Q: The target is a phage-related protein from Xanthomonadaceae, possibly one domain of it, and the binder is an antibody Fv. What surface does the binder cover?
Target: MRLRLLTSGQWQVAALIDDRDRCEVLEALNALAANKQTEATAAGFRVWWEQIPAEGPRQLSDAVYHRVDAKNEIYEFCKRAHRVLCFEAGGRLIVCSHVMPKGTQKTPKKEVERAVKLKKEYERALVNGGVEIVEDDE
Starting binder, H: then L: VH: QVQLVQSGAEVKKPGASVKVSCKASGYNIKYAPIHWVRQAPGQRPEWMGWIYVLTGLIKYSQKFQDRVNLTRDTSASTVFMELINLRFEDTAIYYCIRSPNKDPWGQGTLVTVSS VL: EIVLTQSPLSLPVTLGQPASISCRSSQDLVDSDGTQLLNWFQQRPGQSPRRLIYKAKNRSSGVPDRFSGSGSGTDFTLRISRVEAEDIGVYYCMQGLQAEKTFGQGTRLEIK

A model of the two together, with the target as the first chain:
């Protein structure tokens, strides 16, 4: 399993690189950055990730970062009209599942299930010693 | 280029321990696991375990779990494999490998156990 | 534990002739995405192993096209279309499906 490094700091934030060598989260963030109505949202996620304290993202306010599924410990970053679903992967690593528009107060069950599926795939790859993080220079 | 450079050959007595280093260059050692494999003369390679430098997570082979210890020094871009209570059958070349690429291997470290 | 059994263990060949090495797994090596997690390594005398084939069929960078991998499930084959003197050495299959990585016994390729 390959992950694209999105932001480096005291914590690392990464997202899946798929079988076609694409990173959906990075593409979504780039699309937000290219639109004047959403460019501040894209920049804001990256600023938050750069500023995650050593103690972790749970030190951020609940308005910024909160749990959306207790059973599987799925979290989201929420800024303006967008959410980034993610999980804490251990070792000061956050893995992002996908970016979605904020249509309702609650994150839809299907979006949570998608993030849970990725988390389970990550956990299998981790046990096999087969997870790699790819930097932009690679 | 990606390189894994290991410490030099060692000669040990039975019951001693050995610590082999593996220094990475050309990439950030935090971002891929390091696997350890040994090969005794004329034998198939044996997987010993892996370490993720970023997380500190470790998995040992069932055969070696009671005698092997994997550690990291992130600031030195180095991982270490320690094998304790050495036996004559531990005479082998020990390799570190960047996974999942499986290439290049480290150059290997010959550990000879003799009385 | 996945056991890999290679055949033959010793393979004398004539230069320029084809060679074929078999690897049988005690378990199916297919991953959840349909890929076959079997690798082939070449170890020349006095050298560290190098990967020739990954995911059963894919040649590693810099590996000559005379090397090819085939098979699925439990039965896999490494083929050399025309053996050259530099191909002398030991060939190992390895499974990457389970966390406990295992190797075959090796096949020694020798010139007749």
């Amino acid at each position: 399993m390959r992950l694209r490094l999105l932001t480096s700091g005291q914590w690392q934030v990464a997202a899946l690189i798929d079988d076609r060598d694409r990173c959906e989260v990075l593409e979504a963030l780039n699309a937000l950055a290219a639109n004047k109505q959403t460019e501040a949202t894209a920049a804001g996620f990256r600023v938050w990730w750069e500023q995650i304290p050593a103690e972790g993202p749970r030190q951020l306010s609940d308005a910024v970062y909160h749990r959306v599924d207790a059973k599987n410990e799925i979290y989201e970053f929420c800024k303006r009209a967008h959410r980034v679903l993610c999980f804490e992967a251990g070792g000061r690593l956050i893995v992002c599942s996908h970016v979605m528009p904020k249509g309702t107060q609650k994150t839809p069950k299907k979006e949570v299930e998608r993030a849970v599926k990725l988390k389970k795939e990550y956990e299998r790859a981790l046990v096999n010693g087969g997870v790699e993080i790819v930097e932009d220079d690679e | 280029q990606v390189q894994l450079v290991q410490s030099g050959a060692e000669v040990k007595k039975p019951g001693a321990s050995v610590k082999v280093s593996c220094k990475a260059s050309g990439y950030n050692i935090k971002y891929a696991p390091i696997h350890w494999v040994r090969q005794a003369p004329g034998q198939r390679p044996e997987w010993m375990g892996w370490i993720y430098v970023l997380t500190g997570l470790i998995k040992y082979s069932q055969k070696f779990q009671d005698r092997v210890n994997l550690t990291r020094d992130t600031s030195a871009s180095t991982v270490f494999m320690e094998l304790i209570n050495l036996r004559f059958e531990d005479t082998a070349i020990y390799y570190c490998i960047r996974s999942p690429n499986k290439d290049p291997w480290g150059q290997g470290t010959l550990v000879t156990v003799s009385s | 534990e996945i056991v890999l059994t290679q055949s033959p263990l010793s393979l004398p060949v004539t230069l320029g002739q084809p060679a074929s090495i078999s690897c049988r797994s005690s378990q199916d090596l297919v991953d959840s995405d349909g890929t076959q997690l079997l690798n082939w390594f070449q170890q020349r005398p006095g050298q560290s192993p190098r990967r020739l084939i990954y995911k059963a069929k894919n040649r590693s960078s810099g590996v000559p096209d005379r090397f090819s991998g085939s098979g699925s499930g439990t039965d896999f084959t490494l083929r050399i279309s025309r053996v050259e003197a530099e191909d002398i050495g030991v060939y190992y299959c390895m499974q990457g499906l389970q966390a406990e990585k295992t190797f075959g016994q090796g096949t020694r390729l020798e010139i007749k």

A: It covers a mostly hydrophobic strip edged with charge. The center is the target's 126-to-133 stretch: L126, V127 and N128 end a helix, G129 and G130 form a loop, and V131, E132 and I133 enter a strand. L5, Q12, G90, G91 and L93 lie to one side, with D19, R124, E135 and E138 around the rim. The glycines leave backbone exposed, so a binder can hydrogen-bond there as well as pack. Numbers run sequentially along each chain. No measured affinities support what follows; structures and outcomes alike are computed.

Q: Take H: W to S at position 50 with H: N to Y at position 101. W50, in CDR-H2, packs on the target's L126, V127, N128 and G129, and its side chain hydrogen-bonds to the backbone of V127. N101, in CDR-H3, has no steady contact. Is this variant likely to gain or lose affinity?

A: Likely to lose affinity, and by a large predicted margin. The model gives no trustworthy placement, so new contacts can't be read. Serine is far smaller than tryptophan and probably leaves much of that packing unfilled, though N101Y may share the blame. The working design stays as it was.

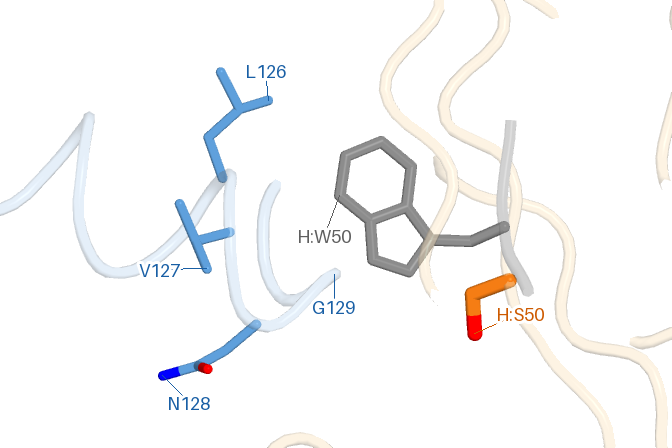
H: W to S at position 50, with the old side chain in gray, the new one in orange and target residues L126, V127, N128 and G129 in blue. Only one of the repeated predictions is pictured each time, with dashes for its possible hydrogen bonds; some don't hold up in repeat predictions, and the text doesn't count them.

Q: Next, H: Y to S at position 52 and H: L to Y at position 57, both in CDR-H2. Y52 packs on L126, G129 and V131, and its side chain hydrogen-bonds to the backbone of L126, G130 and V131. L57 packs on L126. Does this variant show enhanced affinity over the working design?

A: No, it is predicted to be greatly diminished. The pose is too uncertain to show what either new residue does. A likely factor is that serine lacks the aromatic ring that packed on L126 and V131, but the two changes aren't separated. Neither is kept.

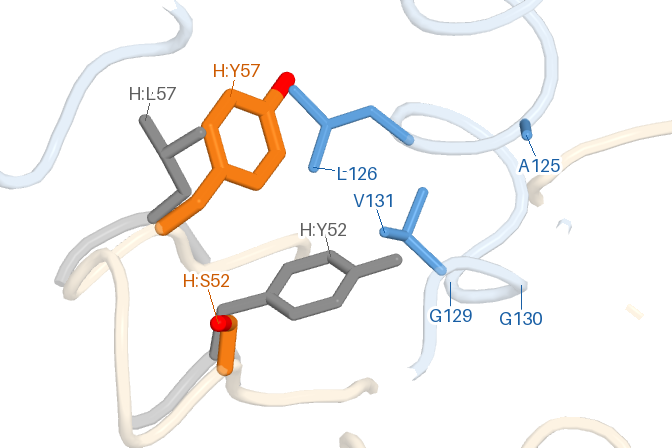
H: Y to S at position 52 and H: L to Y at position 57, near target residues L126, G129, G130 and V131.

Q: Rank H: K to T at position 30 plus H: P to Y at position 100 against the working design. K30, in CDR-H1, has no steady contact; P100, in CDR-H3, packs on the target's E132. Which binds more strongly?

A: Neither; they look equivalent in the predictions. T30 still has no steady contact, and Y100 only grazes G130. The packing on E132 goes without a visible penalty, so P100 probably contributed little. The working design is unchanged.

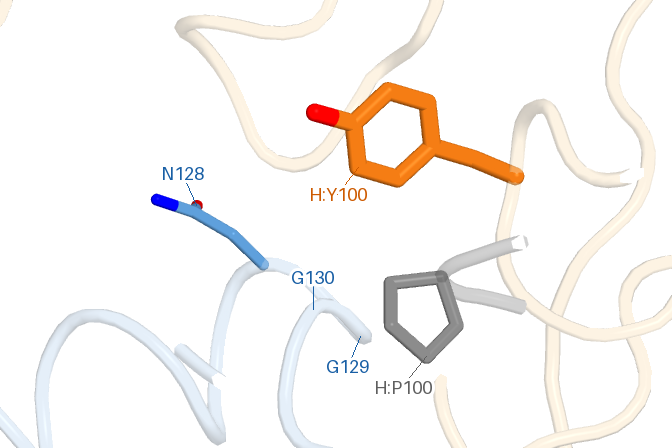
H: P to Y at position 100, with the old binder laid onto the new pose, near target residues N128, G129 and G130.

Q: Could H: P to Y at position 33 with L: L to I at position 97 weaken the interaction? P33, in CDR-H1, packs on G129. L97, in CDR-L3, hydrogen-bonds to N128 through its backbone.

A: Yes, the pair is expected to weaken it severely. No reliable pose emerges. Tyrosine is much bulkier than proline and may not fit against G129, whereas leucine and isoleucine are similar in size and greasiness. That makes position 33 the likelier culprit, not a proven one. Both changes are dropped.

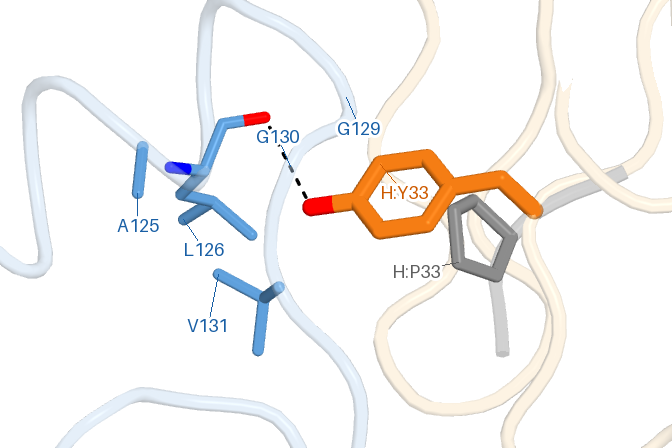
H: P to Y at position 33, near target residues L126, G129, G130 and V131.

Q: Now H: Y to R at position 27 and H: S to D at position 99. Y27, in CDR-H1, has no steady contact. S99, in CDR-H3, uses its side chain to hydrogen-bond to the backbone of G129. Does this variant gain or lose affinity?

A: It likely loses affinity, by a plain margin. R27 forms a salt bridge with the target's E138, yet D99 makes no steady contact. H: W50 also stops packing on L126 and N128, and H: T55 on G91. One plausible reason is that aspartate puts a negative charge near the acidic E132. The new salt bridge doesn't make up for the losses, and the working design stays.

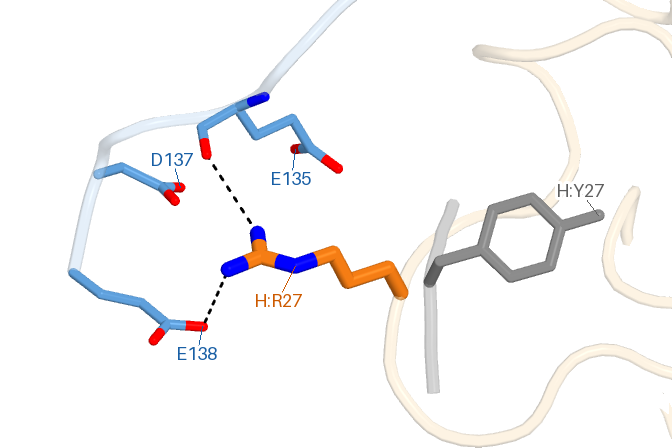
H: Y to R at position 27, near target residues E135, D137 and E138.

Q: Consider H: L to V at position 54 with L: A to F at position 99. L54, in CDR-H2, lightly brushes Q12, G91, L93 and I133. L: A99, in CDR-L3, packs on V127 and hydrogen-bonds to N128 through its backbone. Is affinity enhanced over the working design?

A: No, it is predicted to fall sharply. The modelled complex is not dependable enough to show new contacts. Phenylalanine is much larger than alanine and may crowd the spot beside V127, but the shorter valine could also matter. Neither change carries forward.

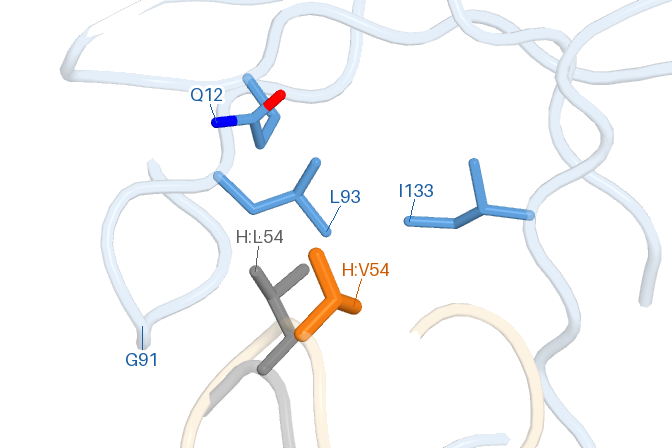
H: L to V at position 54, near target residues Q12, G91, L93 and I133.

Q: Rank H: Y to S at position 31 plus H: P to Y at position 33 against the working design. Both sit in CDR-H1. Y31 packs on L5, I133 and E135 and shares a backbone-to-backbone hydrogen bond with I133; P33 packs on G129. Which is stronger?

A: The working design is predicted to bind much more strongly. The variant's placement is unresolved. Serine would give up the aromatic surface facing L5 and I133, while the bulk of Y33 is a second possible cause. The test can't divide the loss between them, and both are rejected.

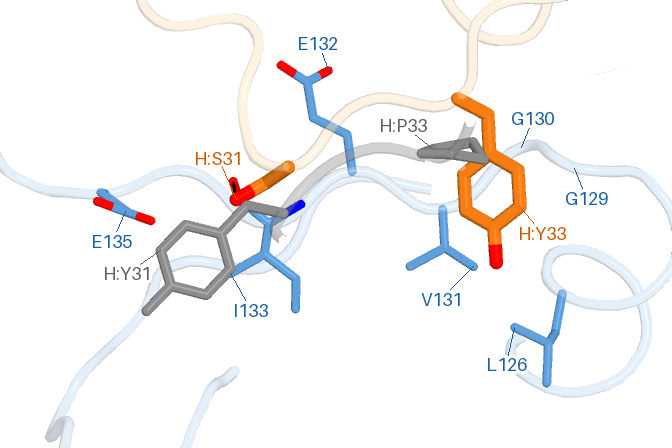
H: Y to S at position 31 and H: P to Y at position 33, near target residues L126, G129, V131, I133 and E135.

Q: Could H: Y to F at position 52 with L: S to I at position 32 weaken the interaction? Y52 has the packing and backbone hydrogen bonds already described. S32, in CDR-L1, has no steady contact.

A: Unlikely; the pair is predicted to strengthen it. F52 keeps its packing on L126 and V131 but loses the side-chain hydrogen bonds, and I32 now packs on R124. H: W50's hydrogen bond to V127 and L: A99's packing on V127 also disappear. The contact list alone doesn't explain a gain; the retained aromatic ring and the added greasy contact are plausible contributors. Both changes enter the working design.

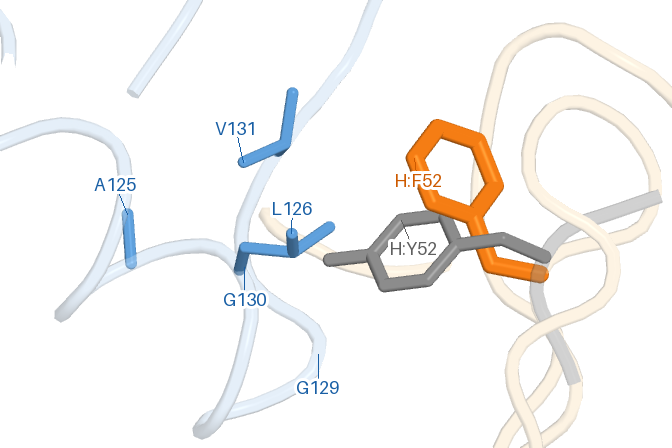
H: Y to F at position 52, near target residues L126, G129, G130 and V131.

Q: From there, take H: P to Y at position 33 with L: I to E at position 32. P33 packs on G129, and I32 packs on R124. Is the variant likely to gain or lose affinity?

A: Likely to lose affinity, by a large predicted margin. With no believable pose, it can't be seen whether E32 ever pairs with the oppositely charged R124. The bulk of tyrosine at position 33 is again a reasonable suspect, but the pair leaves the cause open. The working design keeps P33 and I32.

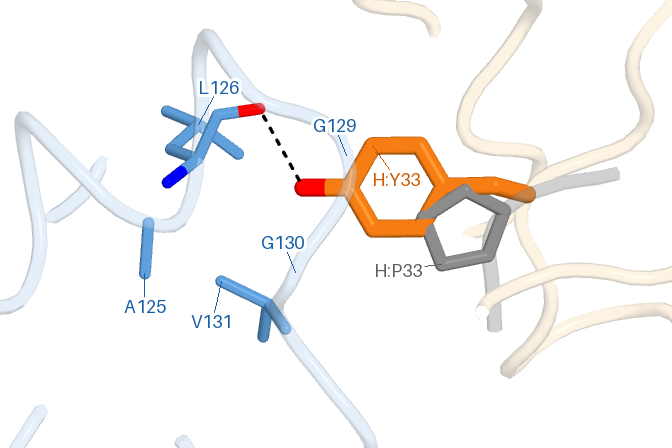
H: P to Y at position 33, near target residues L126, G129, G130 and V131.

Q: Next, H: Y to F at position 31 and H: P to W at position 100. Y31 packs on L5, I133 and E135, with its backbone bonded to that of I133. P100 now only skims G130 and E132. Does this show enhanced affinity?

A: Yes, enhanced, according to the predictions. F31 keeps every one of those contacts, W100 has no steady one, and the backbone of H: N28 gains a hydrogen bond to E135. Phenylalanine probably suits the greasy neighbors L5 and I133, but the gain can't be assigned to either change. Both are carried forward.

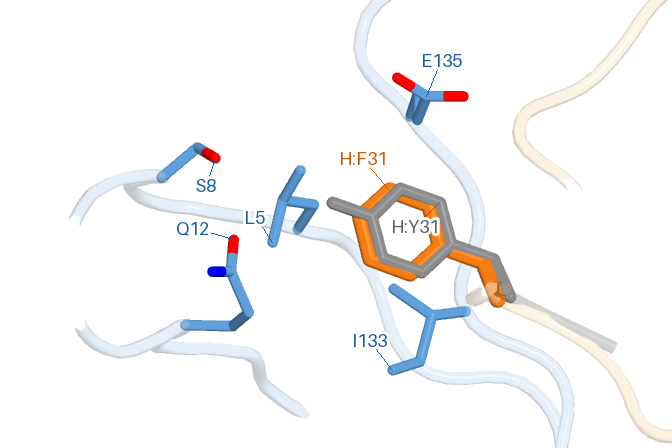
H: Y to F at position 31, near target residues L5, Q12, I133 and E135.

Q: Rank L: G to D at position 96 plus L: A to P at position 99 against the working design. Both are in CDR-L3. G96 lies at the margin of N128; A99 packs on V127 and hydrogen-bonds to N128 through its backbone. Which is stronger?

A: The variant appears stronger in the predictions. D96 still makes only slight contact with N128, and P99 keeps the packing on V127 while losing the backbone hydrogen bond. These contacts don't explain the improvement. Both changes join the working design.

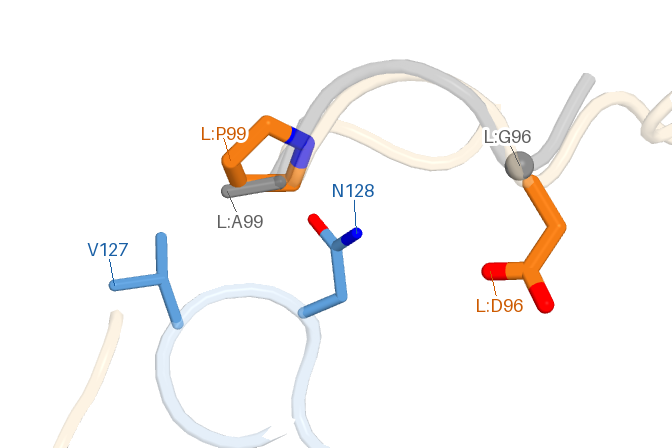
L: G to D at position 96 and L: A to P at position 99, near target residues V127 and N128.

Q: Could H: W to Y at position 50 with L: P to L at position 99 weaken the interaction? W50 packs on L126, V127 and G129, and P99 packs on V127.

A: Unlikely; affinity is predicted to stay similar. Y50 packs on V127, N128 and G129, and its side chain hydrogen-bonds to the backbone of L126 and V127. L99 and L: L97 each hydrogen-bond to N128 through their backbones. Tyrosine, also large and aromatic, seems able to stand in for tryptophan. With no predicted advantage, the working design keeps W50 and P99.

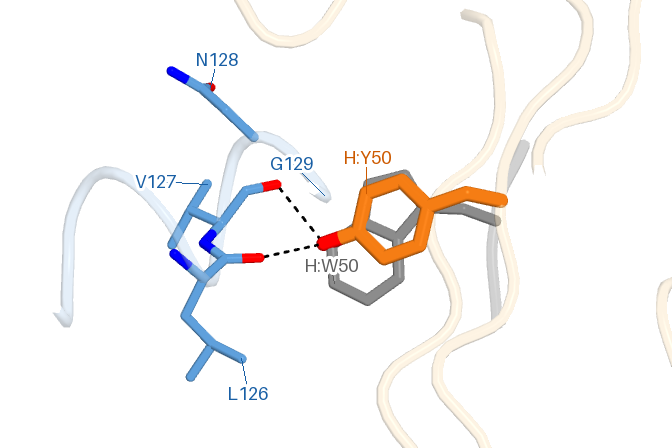
H: W to Y at position 50, near target residues L126, V127, N128 and G129.

Q: Now H: F to L at position 52 and H: L to F at position 54. F52 packs on L126 and V131, and L54 packs on L93. Does the variant gain or lose affinity?

A: It likely loses affinity, and heavily. The model can't place the interface with confidence. Leucine is greasy but not aromatic, so losing the ring at position 52 may hurt; the larger residue at 54 may hurt too. The working design stays.

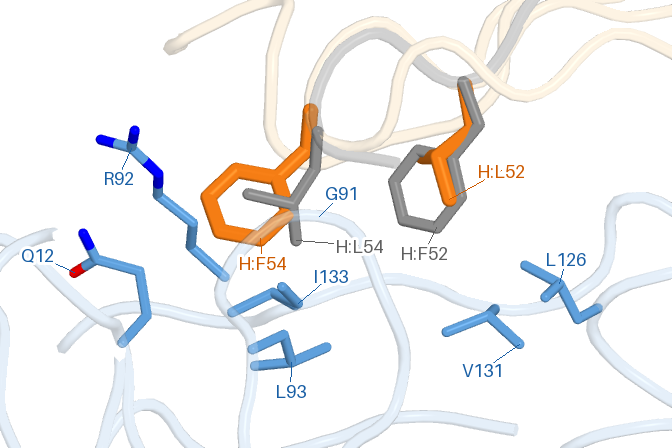
H: F to L at position 52 and H: L to F at position 54, near target residues Q12, L93, L126, V131 and I133.

Q: Try H: P to H at position 33 with H: S to A at position 99. P33 packs on G129, while S99 has no steady contact in the working design. Is affinity enhanced?

A: Yes, enhanced, by prediction. H33 packs on L126, G129 and V131, its side chain hydrogen-bonds to the backbone of L126 and V131, and its backbone pairs with that of V131. A99 packs on E132. Elsewhere, H: N101 hydrogen-bonds to E132, and L: K101 and the backbone of L: D96 each do so to N128. Histidine is polar and smaller than tyrosine, which may let it fit and bond here. The pair is carried forward, its credit undivided.

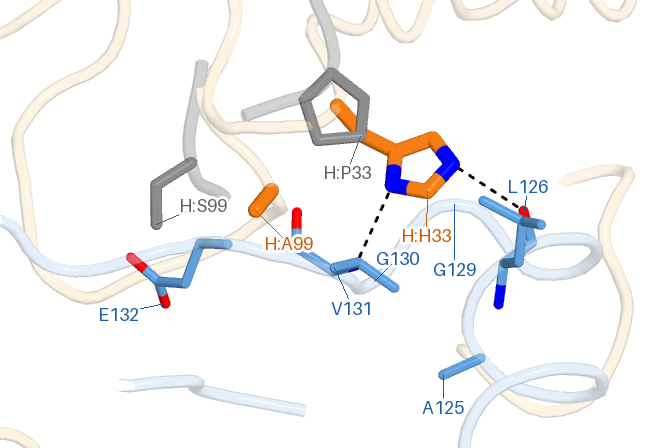
H: P to H at position 33 and H: S to A at position 99, near target residues L126, G129, G130, V131 and E132.

Q: Rank H: I to V at position 29 plus H: W to P at position 100 against the working design. I29, in CDR-H1, has no steady contact, and W100 only touches the edge of G129. Which is stronger?

A: The working design is predicted to bind more strongly, by a plain margin. V29 remains without contact, and P100 packs on G130. But H: A99 and H: N101 lose their contacts with E132, and L: K55 loses a salt bridge with D19. Those losses fit a weaker interface, though which change causes them is unclear. Neither is adopted.

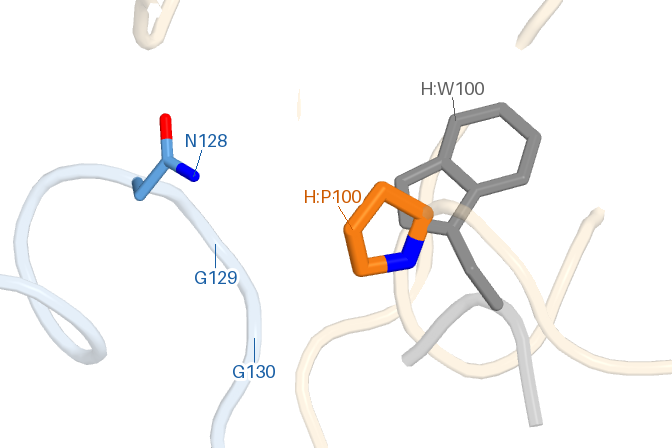
H: W to P at position 100, near target residues N128, G129 and G130.

Q: Which design is best overall, and how does it differ from the start?

A: The best is the one carrying F31, H33, F52, A99 and W100 in H:, and I32, D96 and P99 in L:. It is predicted to bind far more strongly than the starting design, with a confidently modelled interface.
Best binder, H: then L: VH: QVQLVQSGAEVKKPGASVKVSCKASGYNIKFAHIHWVRQAPGQRPEWMGWIFVLTGLIKYSQKFQDRVNLTRDTSASTVFMELINLRFEDTAIYYCIRAWNKDPWGQGTLVTVSS VL: EIVLTQSPLSLPVTLGQPASISCRSSQDLVDIDGTQLLNWFQQRPGQSPRRLIYKAKNRSSGVPDRFSGSGSGTDFTLRISRVEAEDIGVYYCMQDLQPEKTFGQGTRLEIK

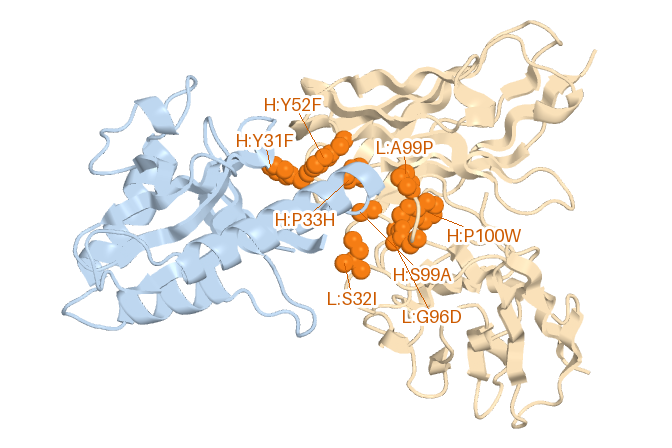
The whole final complex, with the target in pale blue, the binder in pale orange and the changed side chains as orange spheres.

Q: So what does this target want from a binder?

A: The predictions favor large aromatic side chains in the heavy chain against the greasy strip. Position 50 tolerates W or Y, but the variant with S fares badly. Position 52 does well with Y or F, while the variants with S or L fall sharply. Position 31 favors F or Y near L5 and I133. Position 33 favors H, which reaches the backbone around L126 and V131; all three variants with Y there collapse, always alongside another change. Leucine is the safer choice at position 54, since both tested replacements came with large losses, though never alone.

Near E132, the predictions favor small, uncharged A at H: position 99 over D, with N101 hydrogen-bonding and R98 forming salt bridges to E132 and E138. W at position 100 touches little, so its value is uncertain. In the light chain, I32 packs on R124, P99 packs on V127, K55 pairs with D19, and D96 and K101 hydrogen-bond to N128. Avoid F at L: position 99 and E at L: position 32, with the caution that each was tested only in a pair.